Biochemist: The target is a DUF1983 domain-containing protein from Bordetella pertussis: MNWGGGDFQFLKSGSDEPCIQPIESSHLDGRLRATWSVQAQVAQDGKVYAAGMALGAYAGEGGQVQTSVYFLADRFAFLNLANGKVSSPFVIQNGQTFLNQAFIGKAWIKSAQVESLDVGKIVAGVMSADRINANSLIAKLASFTTAYVKTAHIGVAQVDTLRLASGAVVTGSHSIISKSLWRGGSELATVAIGSLYLPYGGSVVVFMQYAQSGGRFPFGRNTIVSIDGEIIPNALSNPPDGVAMITWISDTLPEGKTISWSIKARHPVDGTYYISGRVAVLAIQR

The starting design is a 65-residue minibinder: SRKEINLEIQEAVIFKLWDKGYSDIQIQKINKQVYKILQSYDLKEAIRRVKKLAKKYGINLDDLN

Structure prediction before any mutation:
Amino acid sequence: MNWGGGDFQFLKSGSDEPCIQPIESSHLDGRLRATWSVQAQVAQDGKVYAAGMALGAYAGEGGQVQTSVYFLADRFAFLNLANGKVSSPFVIQNGQTFLNQAFIGKAWIKSAQVESLDVGKIVAGVMSADRINANSLIAKLASFTTAYVKTAHIGVAQVDTLRLASGAVVTGSHSIISKSLWRGGSELATVAIGSLYLPYGGSVVVFMQYAQSGGRFPFGRNTIVSIDGEIIPNALSNPPDGVAMITWISDTLPEGKTISWSIKARHPVDGTYYISGRVAVLAIQR
Amino acid sequence: SRKEINLEIQEAVIFKLWDKGYSDIQIQKINKQVYKILQSYDLKEAIRRVKKLAKKYGINLDDLN
Repeated sequence: MNWGGGDFQFLKSGSDEPCIQPIESSHLDGRLRATWSVQAQVAQDGKVYAAGMALGAYAGEGGQVQTSVYFLADRFAFLNLANGKVSSPFVIQNGQTFLNQAFIGKAWIKSAQVESLDVGKIVAGVMSADRINANSLIAKLASFTTAYVKTAHIGVAQVDTLRLASGAVVTGSHSIISKSLWRGGSELATVAIGSLYLPYGGSVVVFMQYAQSGGRFPFGRNTIVSIDGEIIPNALSNPPDGVAMITWISDTLPEGKTISWSIKARHPVDGTYYISGRVAVLAIQR
Repeated sequence: SRKEINLEIQEAVIFKLWDKGYSDIQIQKINKQVYKILQSYDLKEAIRRVKKLAKKYGINLDDLN
């Protein structure tokens, strides 16, 4: 597209020449053209500096009529004069556009690169997005209706209700058995006792391992093991010098169940009777 | 609780069966019967029946309440 040309002639003092004659050109390369232009120029050190504008309508090579308005200047600006002071809310200079403020009712942006975005200036409404792809997100507070998370590292979580696959959470207790009985008693002594509360129910495994020593054959070491109010029949005091190993497995227990266990013993003759070992209780809660 | 009382009764019976020299297999069988009685009757009747069963095996539980 060429700068269209219209020449202006100004009347000079004492001249009878025409002041202004606009020149219209109707054709370029046999096509319709109507143009008007104005420019001001100076020359300095052999170089021409110009500011101008042009209006044109013409048929392009495809036969379509196009209309154009062009401005030529090192700087293009809208200027306001208020209270004797000039300001410019819009400047094009050095290949850049500068805007102090813009009120935009609707904008379609194919692509944007933003050096810095202050999202704290979003005052009201909802930011709707189909997709957000980010390497990282740092937030002090987030609220989700629904979230799908593959993996999470959480230091401390406060959760009102947690649904987990069966057997996903394991809890328990552990205690050490260490008891000495000096002589046969007229009553059973408590060697180990404990309980585990299951606020959400589940299944429980009780594992007891203990060794018995001291006393005299054939009187043995009289022990009674109970779990959940039942006496374990094979845990009575034999073998005298061996390790007792007891595994007890519950059915699925209801919410709020407490499982209890005890080991009680006596030594029926004078002398020292020792029991040592461990009780481990594991619960798989839901 | 009733469950704790039932356990104490069973422990008392086992203790006295040991003193009588019963085998572990015999004690297991006897305690199964004691347990069944404790599950089937109220406390007063259960104690009466356990005392009767214990007497059959030569042990005295008259000190049970």

Where do they meet?

Structural biologist: Two binder helices lie across target strands and loops, where hydrophobic L188, I224, I231 and P233 sit among charged residues such as D228, K264 and R266. Residues numbered above 65 are always the target's. All structures and binding effects here are computed predictions, not experimental measurements.

Biochemist: The first mutant combines L7M and E11K in helix 1 with I27V and Q28N in helix 2. What do the original residues touch?

Structural biologist: L7 rests on S226 and I231. E11 contacts L188 and I224 and forms a salt bridge with K264. I27 grazes L236, and Q28 lies against P233, hydrogen-bonding to its backbone. Predicted affinity falls relative to the parent, our best design so far. No reliable pose emerges, though putting lysine beside the target's K264 plausibly turns attraction into repulsion.

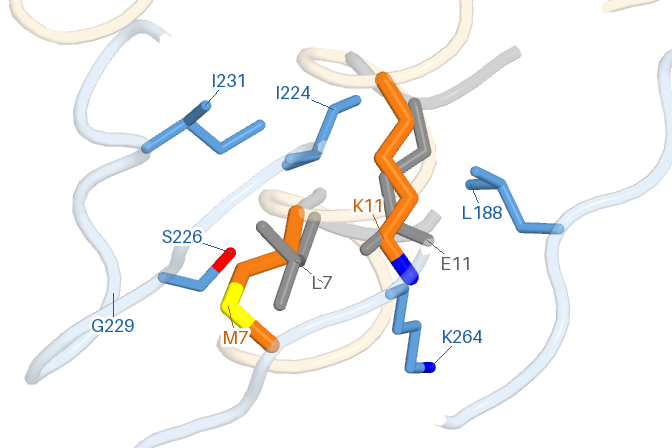
E11K and L7M near target L188, S226, I231 and K264, with old side chains gray, new ones orange and target residues blue. In every panel, a dashed line is a polar contact in that particular model; some don't hold up in repeat predictions, and the text doesn't count them.

Biochemist: What about K3H, Q10M, I27F and Q28E?

Structural biologist: In helix 1, K3 pairs with D228 and touches G229, but sits near the like-charged K257. Q10 brushes G229 and I231, while I27 and Q28 face L236 and P233. The modelled interaction gets weaker. The binder's placement is uncertain, so contacts cannot explain why.

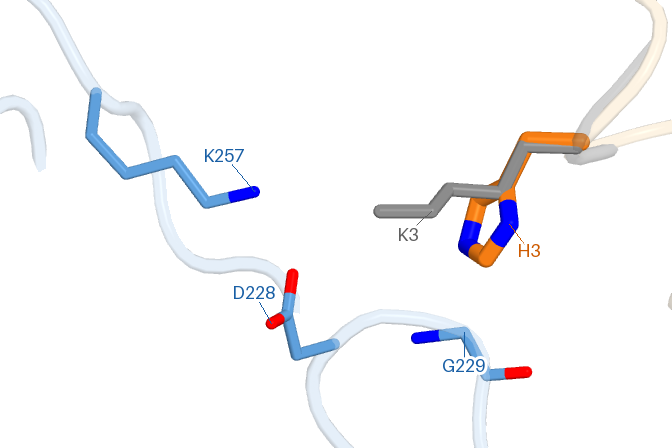
K3H, laid onto the parent's pose, near target D228, G229 and K257.

Biochemist: And L7Y with Q28W?

Structural biologist: These replace the leucine on S226 and I231 and the glutamine on P233. Predicted affinity falls. There is no dependable pose, but either ring may be too bulky for its spot.

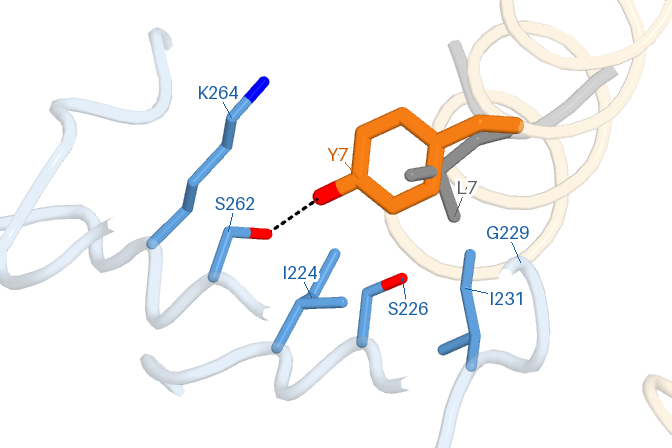
L7Y beside target S226, G229 and I231.

Biochemist: Suppose we pair K3Q with I14L?

Structural biologist: K3 sits between D228 and K257, and I14, midway along helix 1, lies on I224 and I231. Predicted affinity rises, making this the parent. Q3 gives up the salt bridge, keeps G229 and hydrogen-bonds to S260, while L14 keeps both hydrophobic partners. Q10 gains hydrogen bonds to the backbone of G229 and I231, and L7 trades I231 for G229. Relieving repulsion from K257 may help, but neither edit is tested alone.

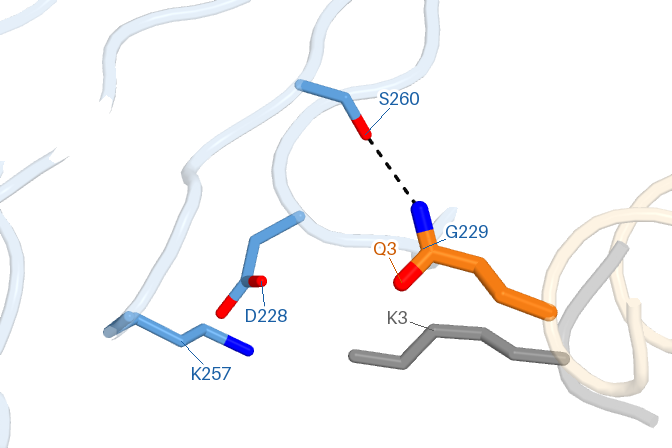
K3Q among target D228, G229, K257 and S260.

Biochemist: From that parent, what do E11D and Y35F do?

Structural biologist: E11 bridges to K264, and Y35, in helix 2, leans on G229 and E230. The modelled interaction gets much weaker, without a trustworthy pose. Aspartate keeps the charge but may be too short to reach K264; losing the tyrosine hydroxyl could also matter.

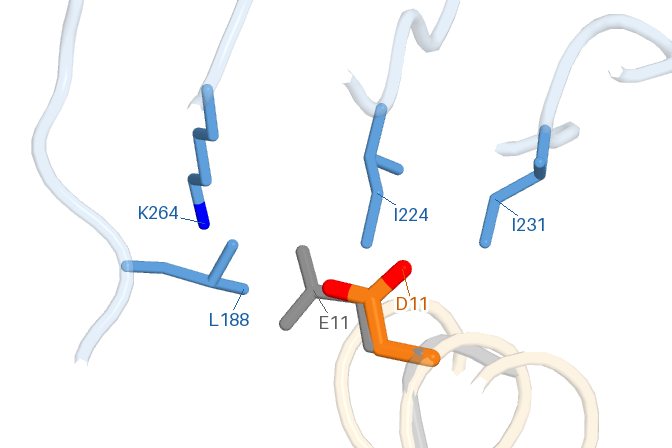
E11D, laid onto the parent's pose, near target L188, I224 and K264.

Biochemist: And E11K with Y35T, at the same positions?

Structural biologist: At stake again are the K264 salt bridge and the ring against G229 and E230. Predicted affinity falls steeply. The pose is unresolved, but charge reversal and a much smaller residue at 35 are both plausible costs.

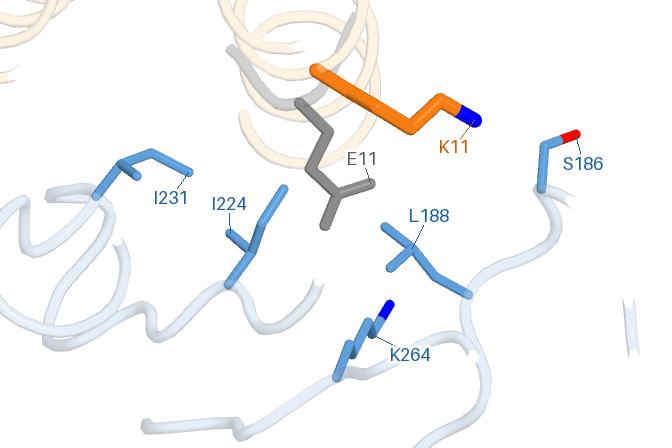
E11K near target L188, I224 and K264.

Biochemist: How about L14F and Q28V?

Structural biologist: L14 nestles against I224 and I231, and Q28 against P233. Here the modelled interaction gets far weaker. No placement is convincing, though a rigid ring might crowd the two isoleucines, and branched valine suits helices less well than glutamine.

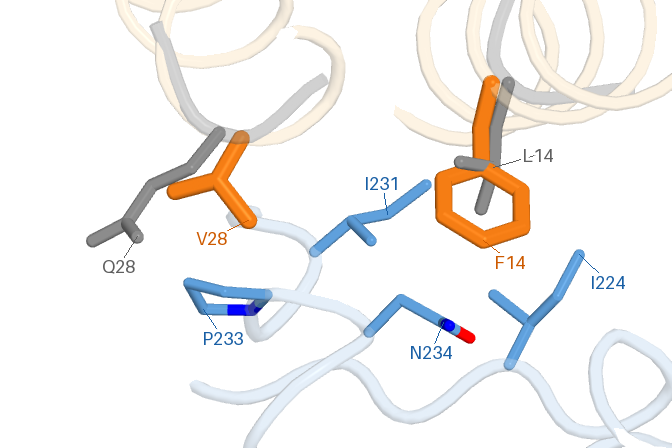
L14F and Q28V, laid onto the parent's pose, near target I224, I231 and P233.

Biochemist: Next come W18N, D24S, Q28Y and N31A.

Structural biologist: W18, late in helix 1, spans R221, I224, N234 and R266. In helix 2, D24 pairs with R221, hydrogen-bonds to N234 and touches A235; Q28 meets P233, and N31 skims I231. Predicted affinity falls sharply. The model cannot settle on a pose, perhaps because a broad ring and a salt bridge disappear together.

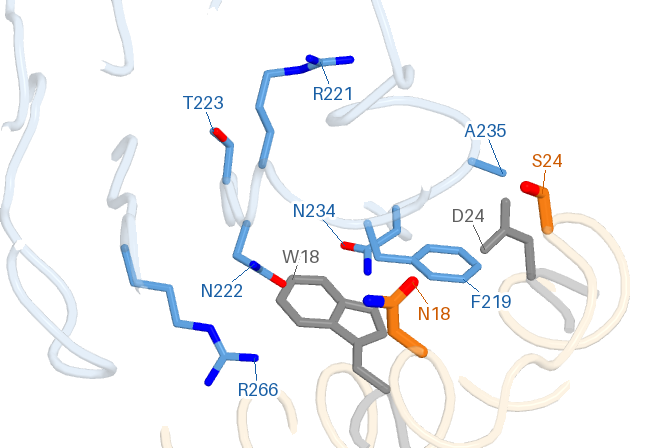
W18N and D24S near target R221, N234, A235 and R266.

Biochemist: What happens with L7Y, Q10R, E11D and F15I, all in helix 1?

Structural biologist: L7 touches G229, Q10 bonds to the backbone of G229 and I231, E11 pairs with K264, and F15 covers L188, I224 and R266. The modelled interaction gets considerably weaker. With no credible pose, disrupted polar contacts at 10 and 11 are only a guess.

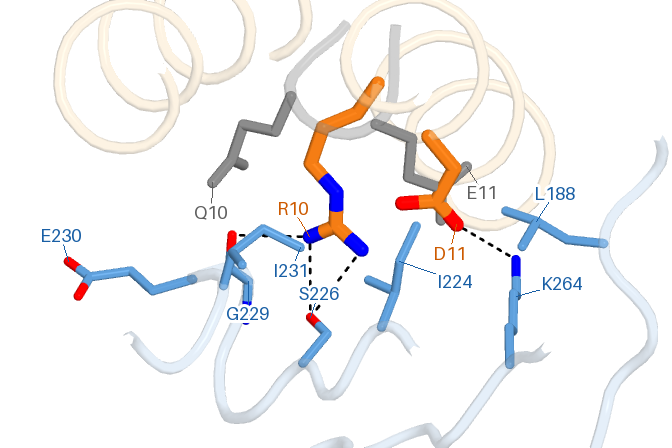
E11D and Q10R near target G229, I231 and K264.

Biochemist: And N31Q by itself?

Structural biologist: N31 makes only glancing contact with I231. Predicted affinity rises, and Q31 is carried forward. It lightly touches I231, I232, P233 and N234, while the binder's W18 gains a hydrogen bond to N234. The extra methylene probably lets the amide reach farther along that loop.

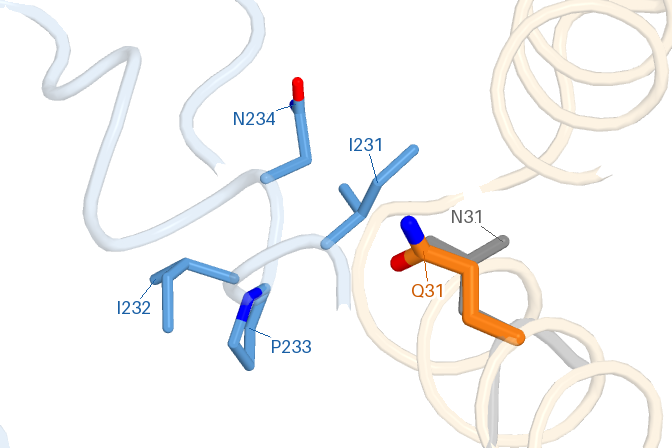
N31Q beside target I231, I232, P233 and N234.

Biochemist: What about E11D, W18F, I27F and Y35R?

Structural biologist: E11 holds K264, and W18 lies across R221, I224, N234 and R266, hydrogen-bonding to N234. I27 grazes R221, and Y35 rests on E230. There is a large fall in predicted affinity, and the pose is unreliable. Phenylalanine lacks tryptophan's breadth and ring NH, but the shortened acid is just as suspect.

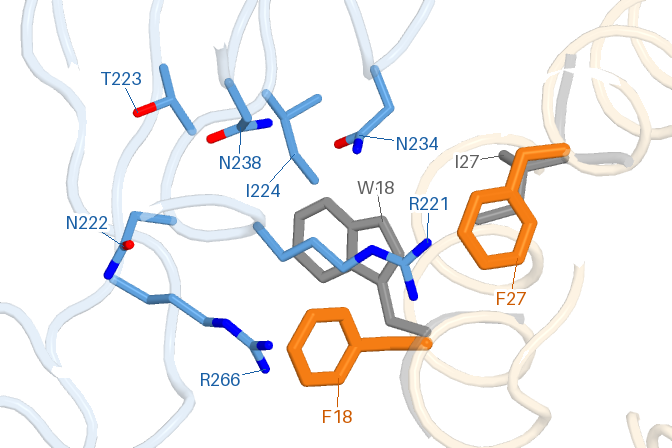
W18F and I27F, laid onto the parent's pose, near target R221, I224, N234 and R266.

Biochemist: And Q3H with L14W?

Structural biologist: Q3 touches G229, and L14 sits on I224 and I231. The modelled interaction gets much weaker. No clear arrangement results, but as with phenylalanine, an aromatic at 14 may not fit.

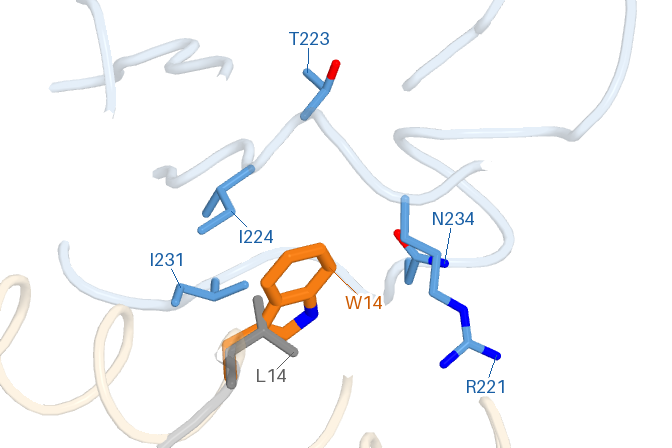
L14W near target T223, I224 and I231.

Biochemist: Then E11Q, F15Y, Q28F and K32G?

Structural biologist: E11 pairs with K264, F15 covers L188, I224 and R266, and Q28 meets P233. K32, in helix 2, has no consistent partner. Predicted affinity falls heavily, leaving the pose in doubt. Glutamine preserves length at 11 but removes the charge, and glycine could loosen helix 2.

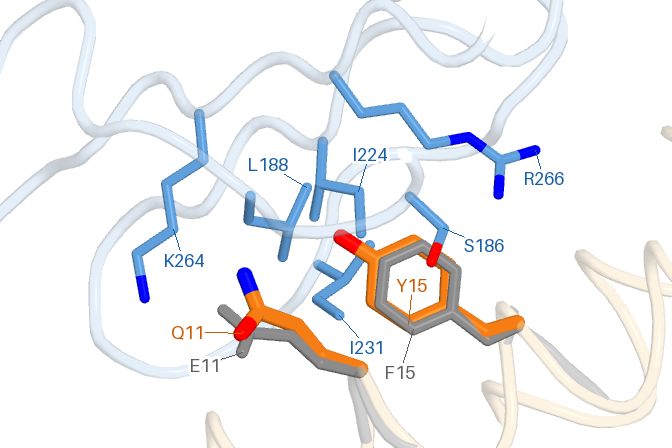
E11Q and F15Y, laid onto the parent's pose, near target L188, K264 and R266.

Biochemist: How do L14M, F15L, G21E and Y22I fare?

Structural biologist: L14 and F15 share I224, with L14 also on I231 and F15 on L188 and R266. In the loop between the helices, G21 brushes R221 and Y22's backbone hydrogen-bonds to it. The modelled interaction gets stronger, so this becomes the parent.

M14 keeps both isoleucines, L15 lets go of I224, E21 reaches F219, and I22 keeps the backbone bond. W18 leaves N234, gaining N222, T223 and a backbone hydrogen bond to R221, while L7 loses G229. Flexible methionine and smaller leucine may let the tryptophan settle differently, though the loop edits could contribute as much.

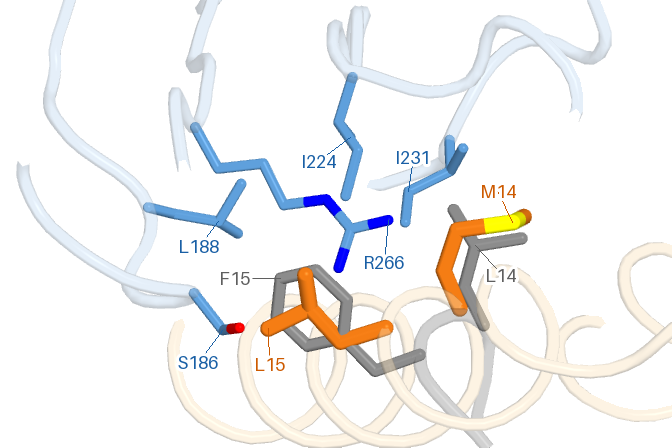
F15L and L14M near target L188, I224, I231 and R266.

Biochemist: And W18D with D42S?

Structural biologist: W18 stretches over R221 to I224 and R266, whereas D42, in a binder loop, has no steady partner. Predicted affinity falls a long way. D18 forms salt bridges with R221 and R266 but loses N222, T223 and I224. Although L15 regains I224, M14 loses it, and I22's bond to R221 goes. S42 still makes no steady contact, so the likeliest reading is that exposed charge pairs cannot replace the ring's packing.

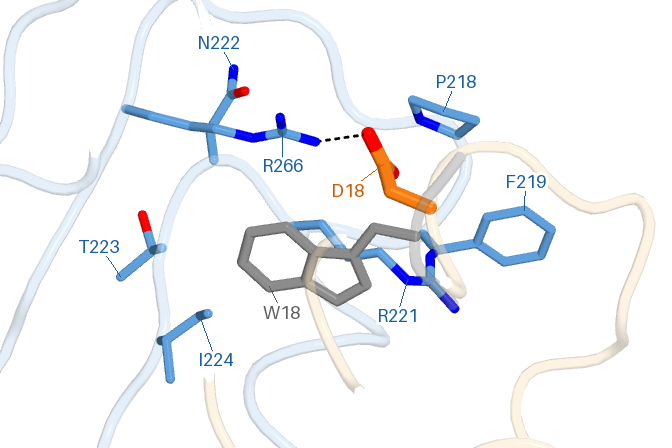
W18D among target R221, N222, T223, I224 and R266.

Biochemist: Which design is best overall?

Structural biologist: The one carrying K3Q, L14M, F15L, G21E, Y22I and N31Q. Its predicted affinity is far above the start's, and its interface is modelled with confidence: SRQEINLEIQEAVMLKLWDKEISDIQIQKIQKQVYKILQSYDLKEAIRRVKKLAKKYGINLDDLN

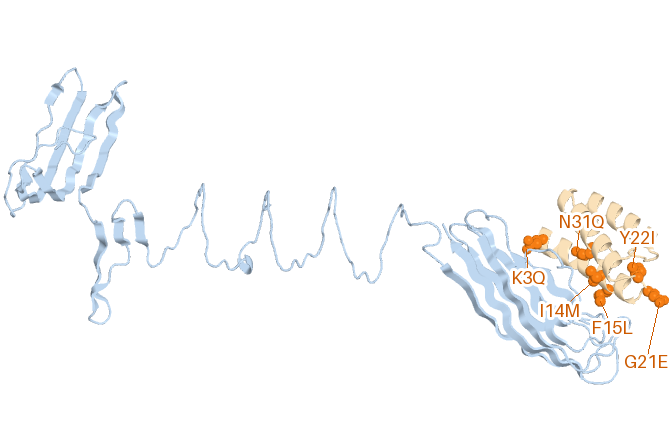
The final complex, with the target pale blue, the binder pale orange and side chains that differ from the start as orange spheres.

Biochemist: So what does this target want from a binder?

Structural biologist: The predictions favor a hydrophobic center: leucine or methionine at 14 against I224 and I231, leucine at 15 against L188, and tryptophan at 18 across R221 to I224 and R266. Around it, they favor E11 paired with K264, D19 with R266, D24 with R221 and K32 with E230. Glutamine suits 3, 10, 28 and 31, with Q10 bonding to the target's backbone. L7 and Y35 cover S226 and E230, and the backbone of the binder's loop holds R221.

They disfavor shortening, neutralizing or reversing E11, aromatics at 14, shrinking W18, and replacing Q28. Those edits always come with others, so each warning is an inference. Only N31Q has an isolated predicted benefit.